# Fitting an antibody to a polar patch of 4-oxalocrotonate tautomerase

How do you grip a surface that is already comfortable in water? Our site on bacterial 4-oxalocrotonate tautomerase mixes an arginine with acidic side chains, hydroxyl groups and loop backbone, while prolines and a leucine supply some nonpolar surface. A binder has to cover the greasy parts and compensate the polar groups for the water they lose.

Here is the target: MPLLNIDMLRGKTPTENKKVLDAIHTAVVEAFEVPERDRYQILNLHDPSEMILLDTGLGFDRSDNQLVIRVTSKKRSEKQKQLFYKRVTERLLDECQIEPRDVMISIVENGDADWSFGYGEAQFLTGKL

And here is our starting antibody Fv: VH: QVQLQESGPGLVKPSETLSLTCTVSGFPVSDADWHWVRQAPGKGLEWLGVIYADGSTKYNTPFTSRLTISVDTSKNQFSLKLSSVTAADTAVYYCARQEGILELHWGQGTLVTVSS VL: EIVLTQSPDFQSVTPKEKVTITCRASQSIRNYLHWYQQKPDQSPKLLIKHASTLMSGIPSRFSGSGSGTDFTLTINSLEAEDAATYYCQQSFARPLTFGQGTKLEIK

Folding the sequences together gives this model.
């Protein structure tokens, strides 16, 4: 049940933004092996003054296509995370013309008690999930 | 090709509301961010505000109390209303589509004169 | 909000001369500065985006440089058709702001 925040600069049309969100979700499904219906995405659009993404001395420049994918998820293996990084960058390039140099990903793991999908219930704890 | 055409009255009396419409051709008005910019005769360019694809708005500070920007998806149009006008609001008004990171593609412009 | 100050406000120039127009921002805007040309009775036309990227169809005599707070538009070998008013615009932050303009006339 990964929850994703996607941060990008403004400038794409809503149709183009939808392609970005679809590509990212497909990569989530492929790498984390979740059902297609496990889709939780929040898109955040920024002016340049609100989104500063440097290279940490790695020696590559980012373009106006820069984006950050912040994932909150229950535990995933290192292999699944590495597959996600590979698949999401491949799909963003192929489907959205977003180059891998523009994609930054950070994953935060949490547990069963850390989710409420609605009604004030922890559905992983009640056994409904 | 996206085409933008401003329309509305060329003359508005002081204290009344200036109302303009931008008709969009070749692109859904719901799929972009849309701007209004004006230029008083012999003066520079002044950004008035934007309506985003999600329907939210941002207005330049001097206009927040007088300006309304709205969208009509059924007519593929967006519009500007500026209340309580004075002679200082006499200007060419441009509608614009946002391209990329707030670069603008401009309409033809329409002169509005505020006069008794 | 970000103030853009252009220099000069007005310049009368001889054809074939090099012309330099500056734009200074009140705070760093990185490279999010754009140059427009406006001829009489026309809408502004984008010449250069992101400080230095020449738009398709714009003559190579136009160039832009700078980053941060200080930006320059250069016209190498001015043509008669370049008589116009030139504006800088920043897209770093809302509200969008323009320089006050630089009017070029032909002697």

All the structures and binding effects we discuss are computed rather than measured. H: and L: mark the antibody's heavy and light chains, target residues carry no prefix, and numbering runs sequentially along each chain.

At the outset, H:Tyr52 lies against Arg10, H:Ala53 meets Pro14, and H:Ile101 nestles among Leu9, Pro48 and Asp64. L:Tyr32 and L:His50 hydrogen-bond to Asp64, L:Phe92 covers Pro48 and Ser49, and L:Arg94 forms a salt bridge with Asp47. Each step mutates the best design so far, the incumbent, and is judged against it.

## Step 1: H:Gly100Trp

We begin in CDR-H3 with H:Gly100Trp, and computed binding goes down sharply. The glycine only grazes Arg10 and Gly11 in a target loop. With tryptophan, the complex cannot be modelled reliably, so we have no new contacts to interpret. We keep the starting design.

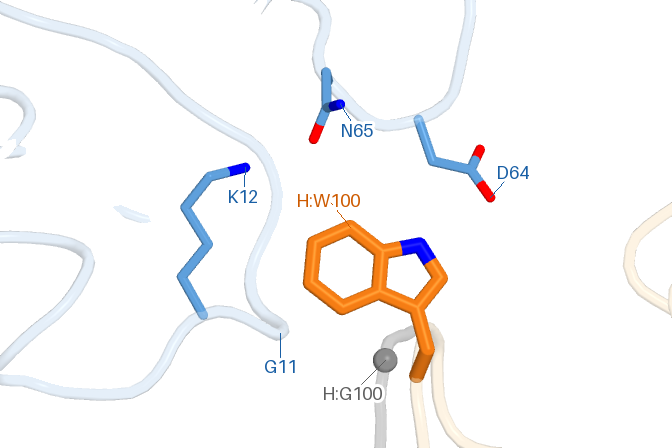
H:Gly100Trp near Gly11, Lys12, Asp64 and Asn65, with the old side chain gray, the new one orange and target residues blue. The close-ups each come from a single predicted structure, whose polar contacts are dashed; a bond that most other predictions lack is treated as absent in the text.

## Step 2: H:Gly100Asp

H:Gly100Asp is predicted to be tolerated, ranking about level with the incumbent. Aspartate brushes Arg10 and Gly11 as glycine does, forming no salt bridge with the arginine. Elsewhere, H:Asp31 gains a hydrogen bond to the Thr15 backbone, but with no net benefit, the incumbent stays.

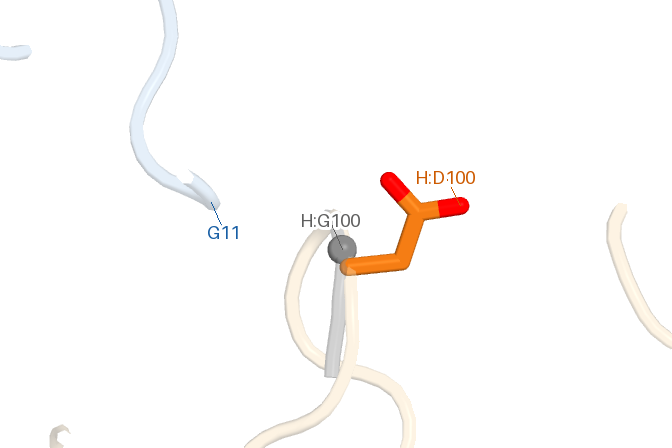
H:Gly100Asp beside the target's Gly11.

## Step 3: L:Ala93His

In CDR-L3, L:Ala93His ranks lower and is set aside. Alanine makes only glancing contact with Asp47 and Ser49, and the histidine variant yields no trustworthy placement. Perhaps the ring disturbs its neighbours, L:Phe92 and L:Arg94, which both engage the target.

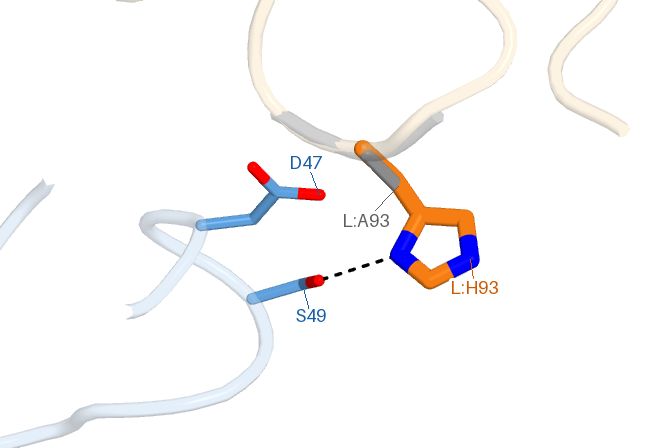
L:Ala93His with the target's Asp47 and Ser49.

## Step 4: H:Ala32Val

H:Ala32Val, in CDR-H1, leaves computed binding essentially unchanged. A faint contact with Pro14 gives way to an equally faint one with Thr13. The extra methyl groups apparently find little to bury, and we retain alanine.

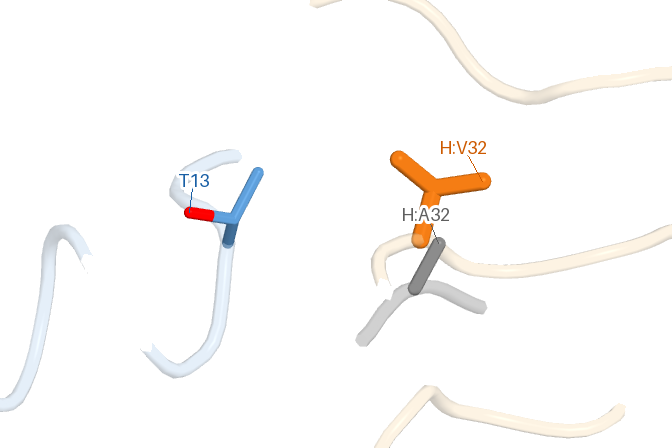
H:Ala32Val next to the target's Thr13.

## Step 5: H:Asp31Glu

With H:Asp31Glu, the design is expected to be a stronger binder. Aspartate merely skims Thr13, Pro14 and Thr15. Glutamate rests against Pro14 and hydrogen-bonds to both the backbone and the side chain of Thr15.

Notice that the charge is the same. The likely difference is reach: another methylene lets the carboxylate meet donors on this helical stretch of the target. This variant becomes the incumbent.

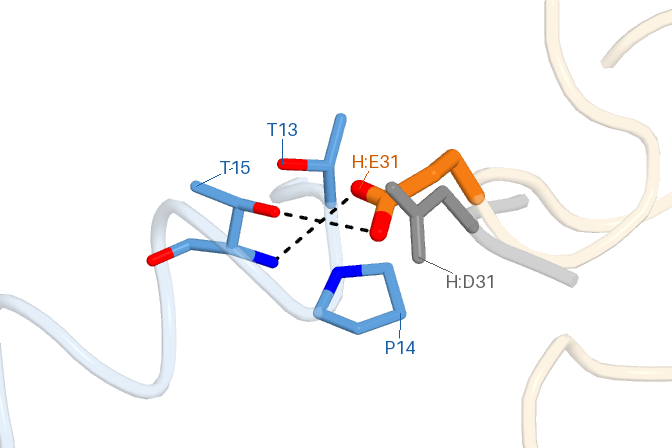
H:Asp31Glu alongside the target's Thr13, Pro14 and Thr15.

## Step 6: L:Phe92Ile/L:Arg94Tyr

The pair L:Phe92Ile/L:Arg94Tyr is predicted to be severely damaging. In the incumbent, phenylalanine lies over Pro48 and Ser49 while its backbone hydrogen-bonds to Ser49, and arginine forms salt bridges with Asp47 and Glu50.

The variant has no dependable bound structure. Losing the ring over the proline could be costly, as could losing the charge facing the acids, but we cannot apportion the blame. Neither mutation is kept.

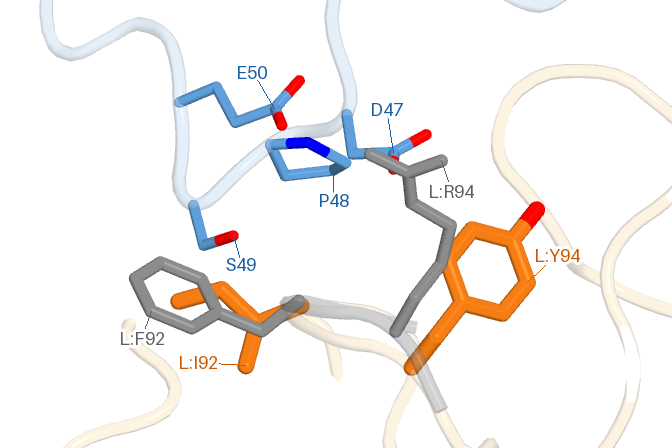
L:Phe92Ile/L:Arg94Tyr with the target's Asp47, Pro48, Ser49 and Glu50.

## Step 7: L:Arg94Lys

L:Arg94Lys outperforms the incumbent in silico and replaces it. Lysine preserves the packing and salt bridge with Asp47, but gives up Glu50 and sits near the like charge of Arg10. H:Glu31 also loses its bond to the Thr15 backbone.

These contacts do not explain the gain. They do suggest that the pairing with Glu50 is dispensable.

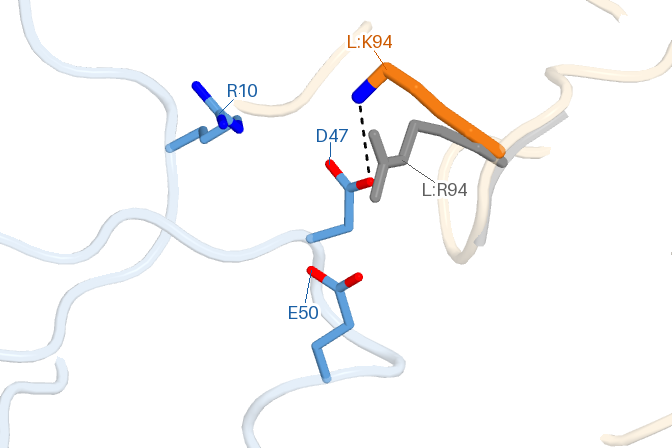
L:Arg94Lys among the target's Arg10, Asp47 and Glu50.

## Step 8: L:Ser91Val

Computed binding goes up with L:Ser91Val, so we carry it forward. Both side chains scarcely reach Pro48, and L:Tyr32 loses its hydrogen bond to Asp64. The interface offers no evident reason for the improvement, although a nonpolar residue might settle CDR-L3 better within the antibody.

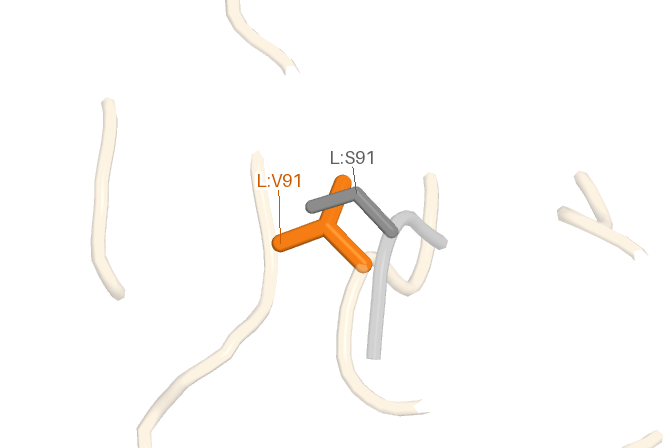
L:Ser91Val, with no target residue close enough to be drawn.

## Step 9: H:Gly100Tyr

Back in CDR-H3, H:Gly100Tyr underperforms in silico. Where glycine hardly meets the target, tyrosine makes a backbone-to-backbone hydrogen bond with Gly11, leans on Asp64 and hydrogen-bonds to Asn65.

So a richer set of contacts need not mean a better design. Their price may be loop strain or the removal of water from polar groups. Glycine stays.

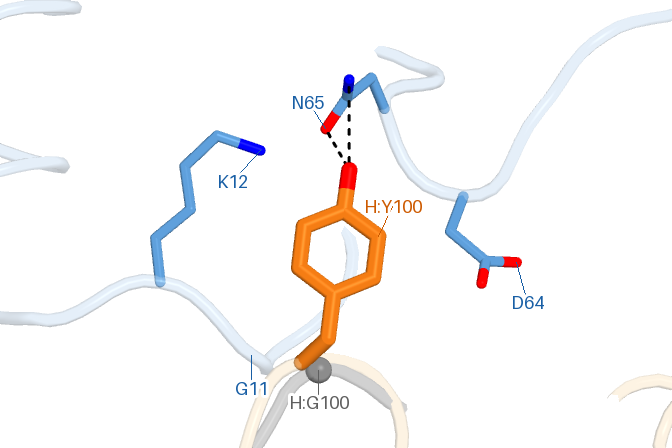
H:Gly100Tyr amid the target's Gly11, Lys12, Asp64 and Asn65.

## Step 10: H:Gly100Ser

H:Gly100Ser is expected to give a weaker binder. Serine lightly touches Gly11 and Asp64, in place of glycine's marginal contact with Arg10 and Gly11. Since serine is small, bulk alone seems unable to explain this position's preferences. The incumbent stands.

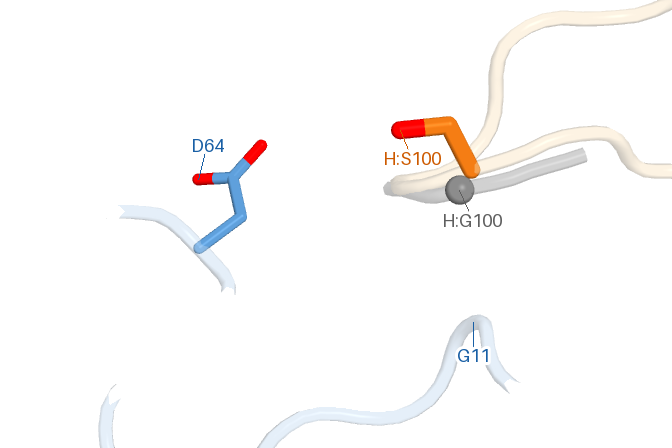
H:Gly100Ser near the target's Gly11 and Asp64.

## Step 11: H:Tyr52Trp

In CDR-H2, H:Tyr52Trp ranks far lower. Either ring lies against Arg10, a common arrangement for an aromatic and an arginine. Meanwhile H:Glu31 gains contact with Pro14 and a bond to the Thr15 backbone, but loses the hydrogen bond it now makes to Thr13 in the incumbent.

The larger indole may shift how the heavy chain sits, though these changes hardly account for so large a drop. We keep tyrosine.

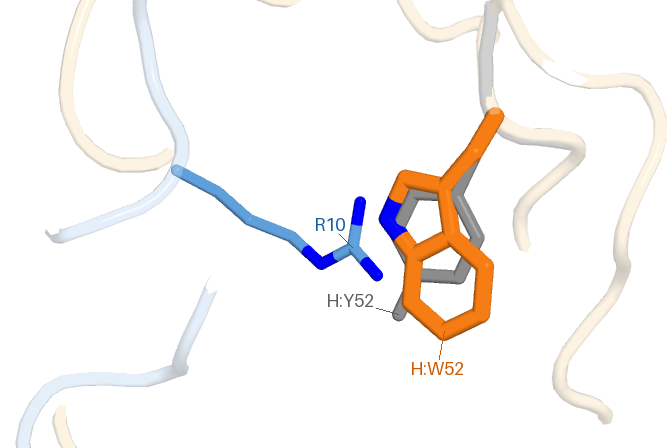
H:Tyr52Trp beside the target's Arg10.

## Step 12: H:Gly100Leu

With H:Gly100Leu, computed binding goes down. Leucine presses against Gly11, which glycine only brushes, and H:Glu31 regains its bond to the Thr15 backbone. Next door, however, H:Ile101 loses its packing against Pro48. That may be a poor trade for this variant, though it does not explain the other substitutions here. Leucine is dropped.

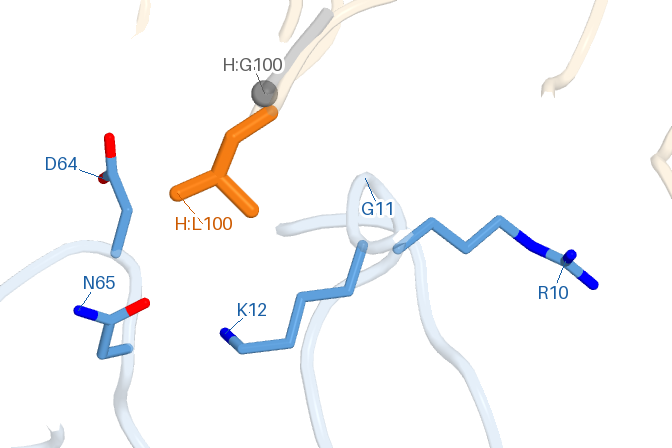
H:Gly100Leu with the target's Arg10, Gly11, Lys12, Asp64 and Asn65.

## Step 13: H:Ser56Lys/L:Val91Ala

Together, H:Ser56Lys/L:Val91Ala are predicted to be advantageous, and both enter the incumbent. Neither serine nor lysine at H:56 holds a lasting contact with the target, and alanine at L:91 stays at the fringe of Pro48, as valine does. The contacts leave the gain unexplained, and we cannot credit either mutation alone.

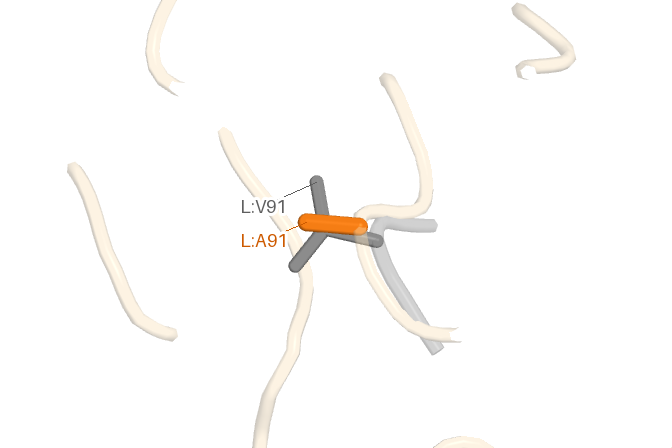
The L:Val91Ala mutation, with no target residue near enough to appear.

## Step 14: H:Glu31Asp/H:Tyr52Phe

The combination H:Glu31Asp/H:Tyr52Phe ranks lower and is not adopted. Shortening the acid replaces hydrogen bonds to Thr13 and Thr15 with glancing contacts. Phenylalanine still lies against Arg10, while L:Lys94 loses its packing against Asp47.

Step 5 makes the shorter acid a plausible cause, but removing the tyrosine hydroxyl may also contribute.

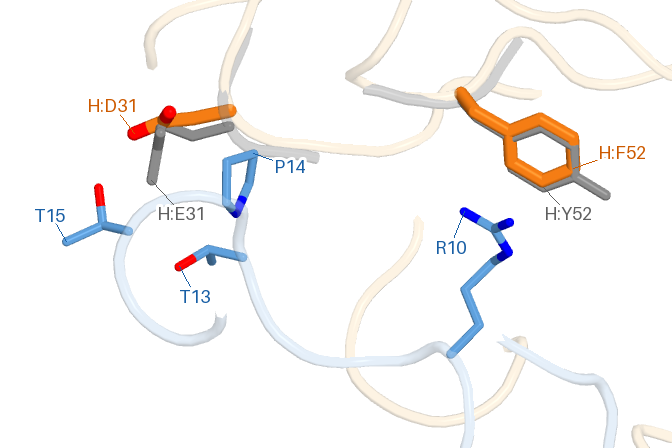
H:Glu31Asp/H:Tyr52Phe with the target's Arg10, Thr13, Pro14 and Thr15.

## The resulting design: H:Asp31Glu/H:Ser56Lys/L:Ser91Ala/L:Arg94Lys

The best design of the series comes from step 13. It ranks far higher than the start, and its interface is modelled with confidence.

Here is its sequence: VH: QVQLQESGPGLVKPSETLSLTCTVSGFPVSEADWHWVRQAPGKGLEWLGVIYADGKTKYNTPFTSRLTISVDTSKNQFSLKLSSVTAADTAVYYCARQEGILELHWGQGTLVTVSS VL: EIVLTQSPDFQSVTPKEKVTITCRASQSIRNYLHWYQQKPDQSPKLLIKHASTLMSGIPSRFSGSGSGTDFTLTINSLEAEDAATYYCQQAFAKPLTFGQGTKLEIK

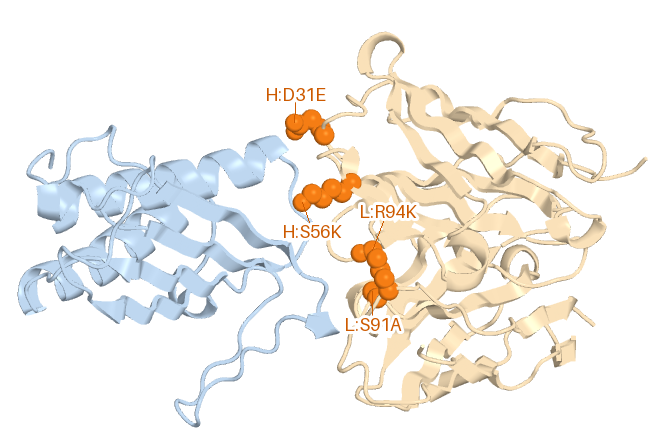
The whole final complex, with the target pale blue, the binder pale orange and side chains that differ from the start as orange spheres.

## What this target wants from a binder

On the heavy chain, the predictions favor glutamate at H:31, long enough to hydrogen-bond to Thr13 and Thr15, and tyrosine at H:52 against Arg10. H:Ala53 on Pro14 and H:Ile101 among Leu9, Pro48 and Asp64 supply nonpolar packing, though neither is varied here.

On the light chain, they favor a positive charge at L:94 facing Asp47, with lysine ahead of arginine. The preferred design retains L:Phe92 over Pro48 and Ser49, and both L:Tyr32 and L:His50 hydrogen-bond to Asp64 in its model. Small nonpolar residues suit L:91 and L:93, while lysine at H:56 is supported only together with alanine at L:91.

The predictions argue against tryptophan at H:52, histidine at L:93, and the combination L:Phe92Ile/L:Arg94Tyr. They also favor leaving glycine at H:100, where aspartate is tolerated but every other replacement tried ranks lower, even when it adds contacts.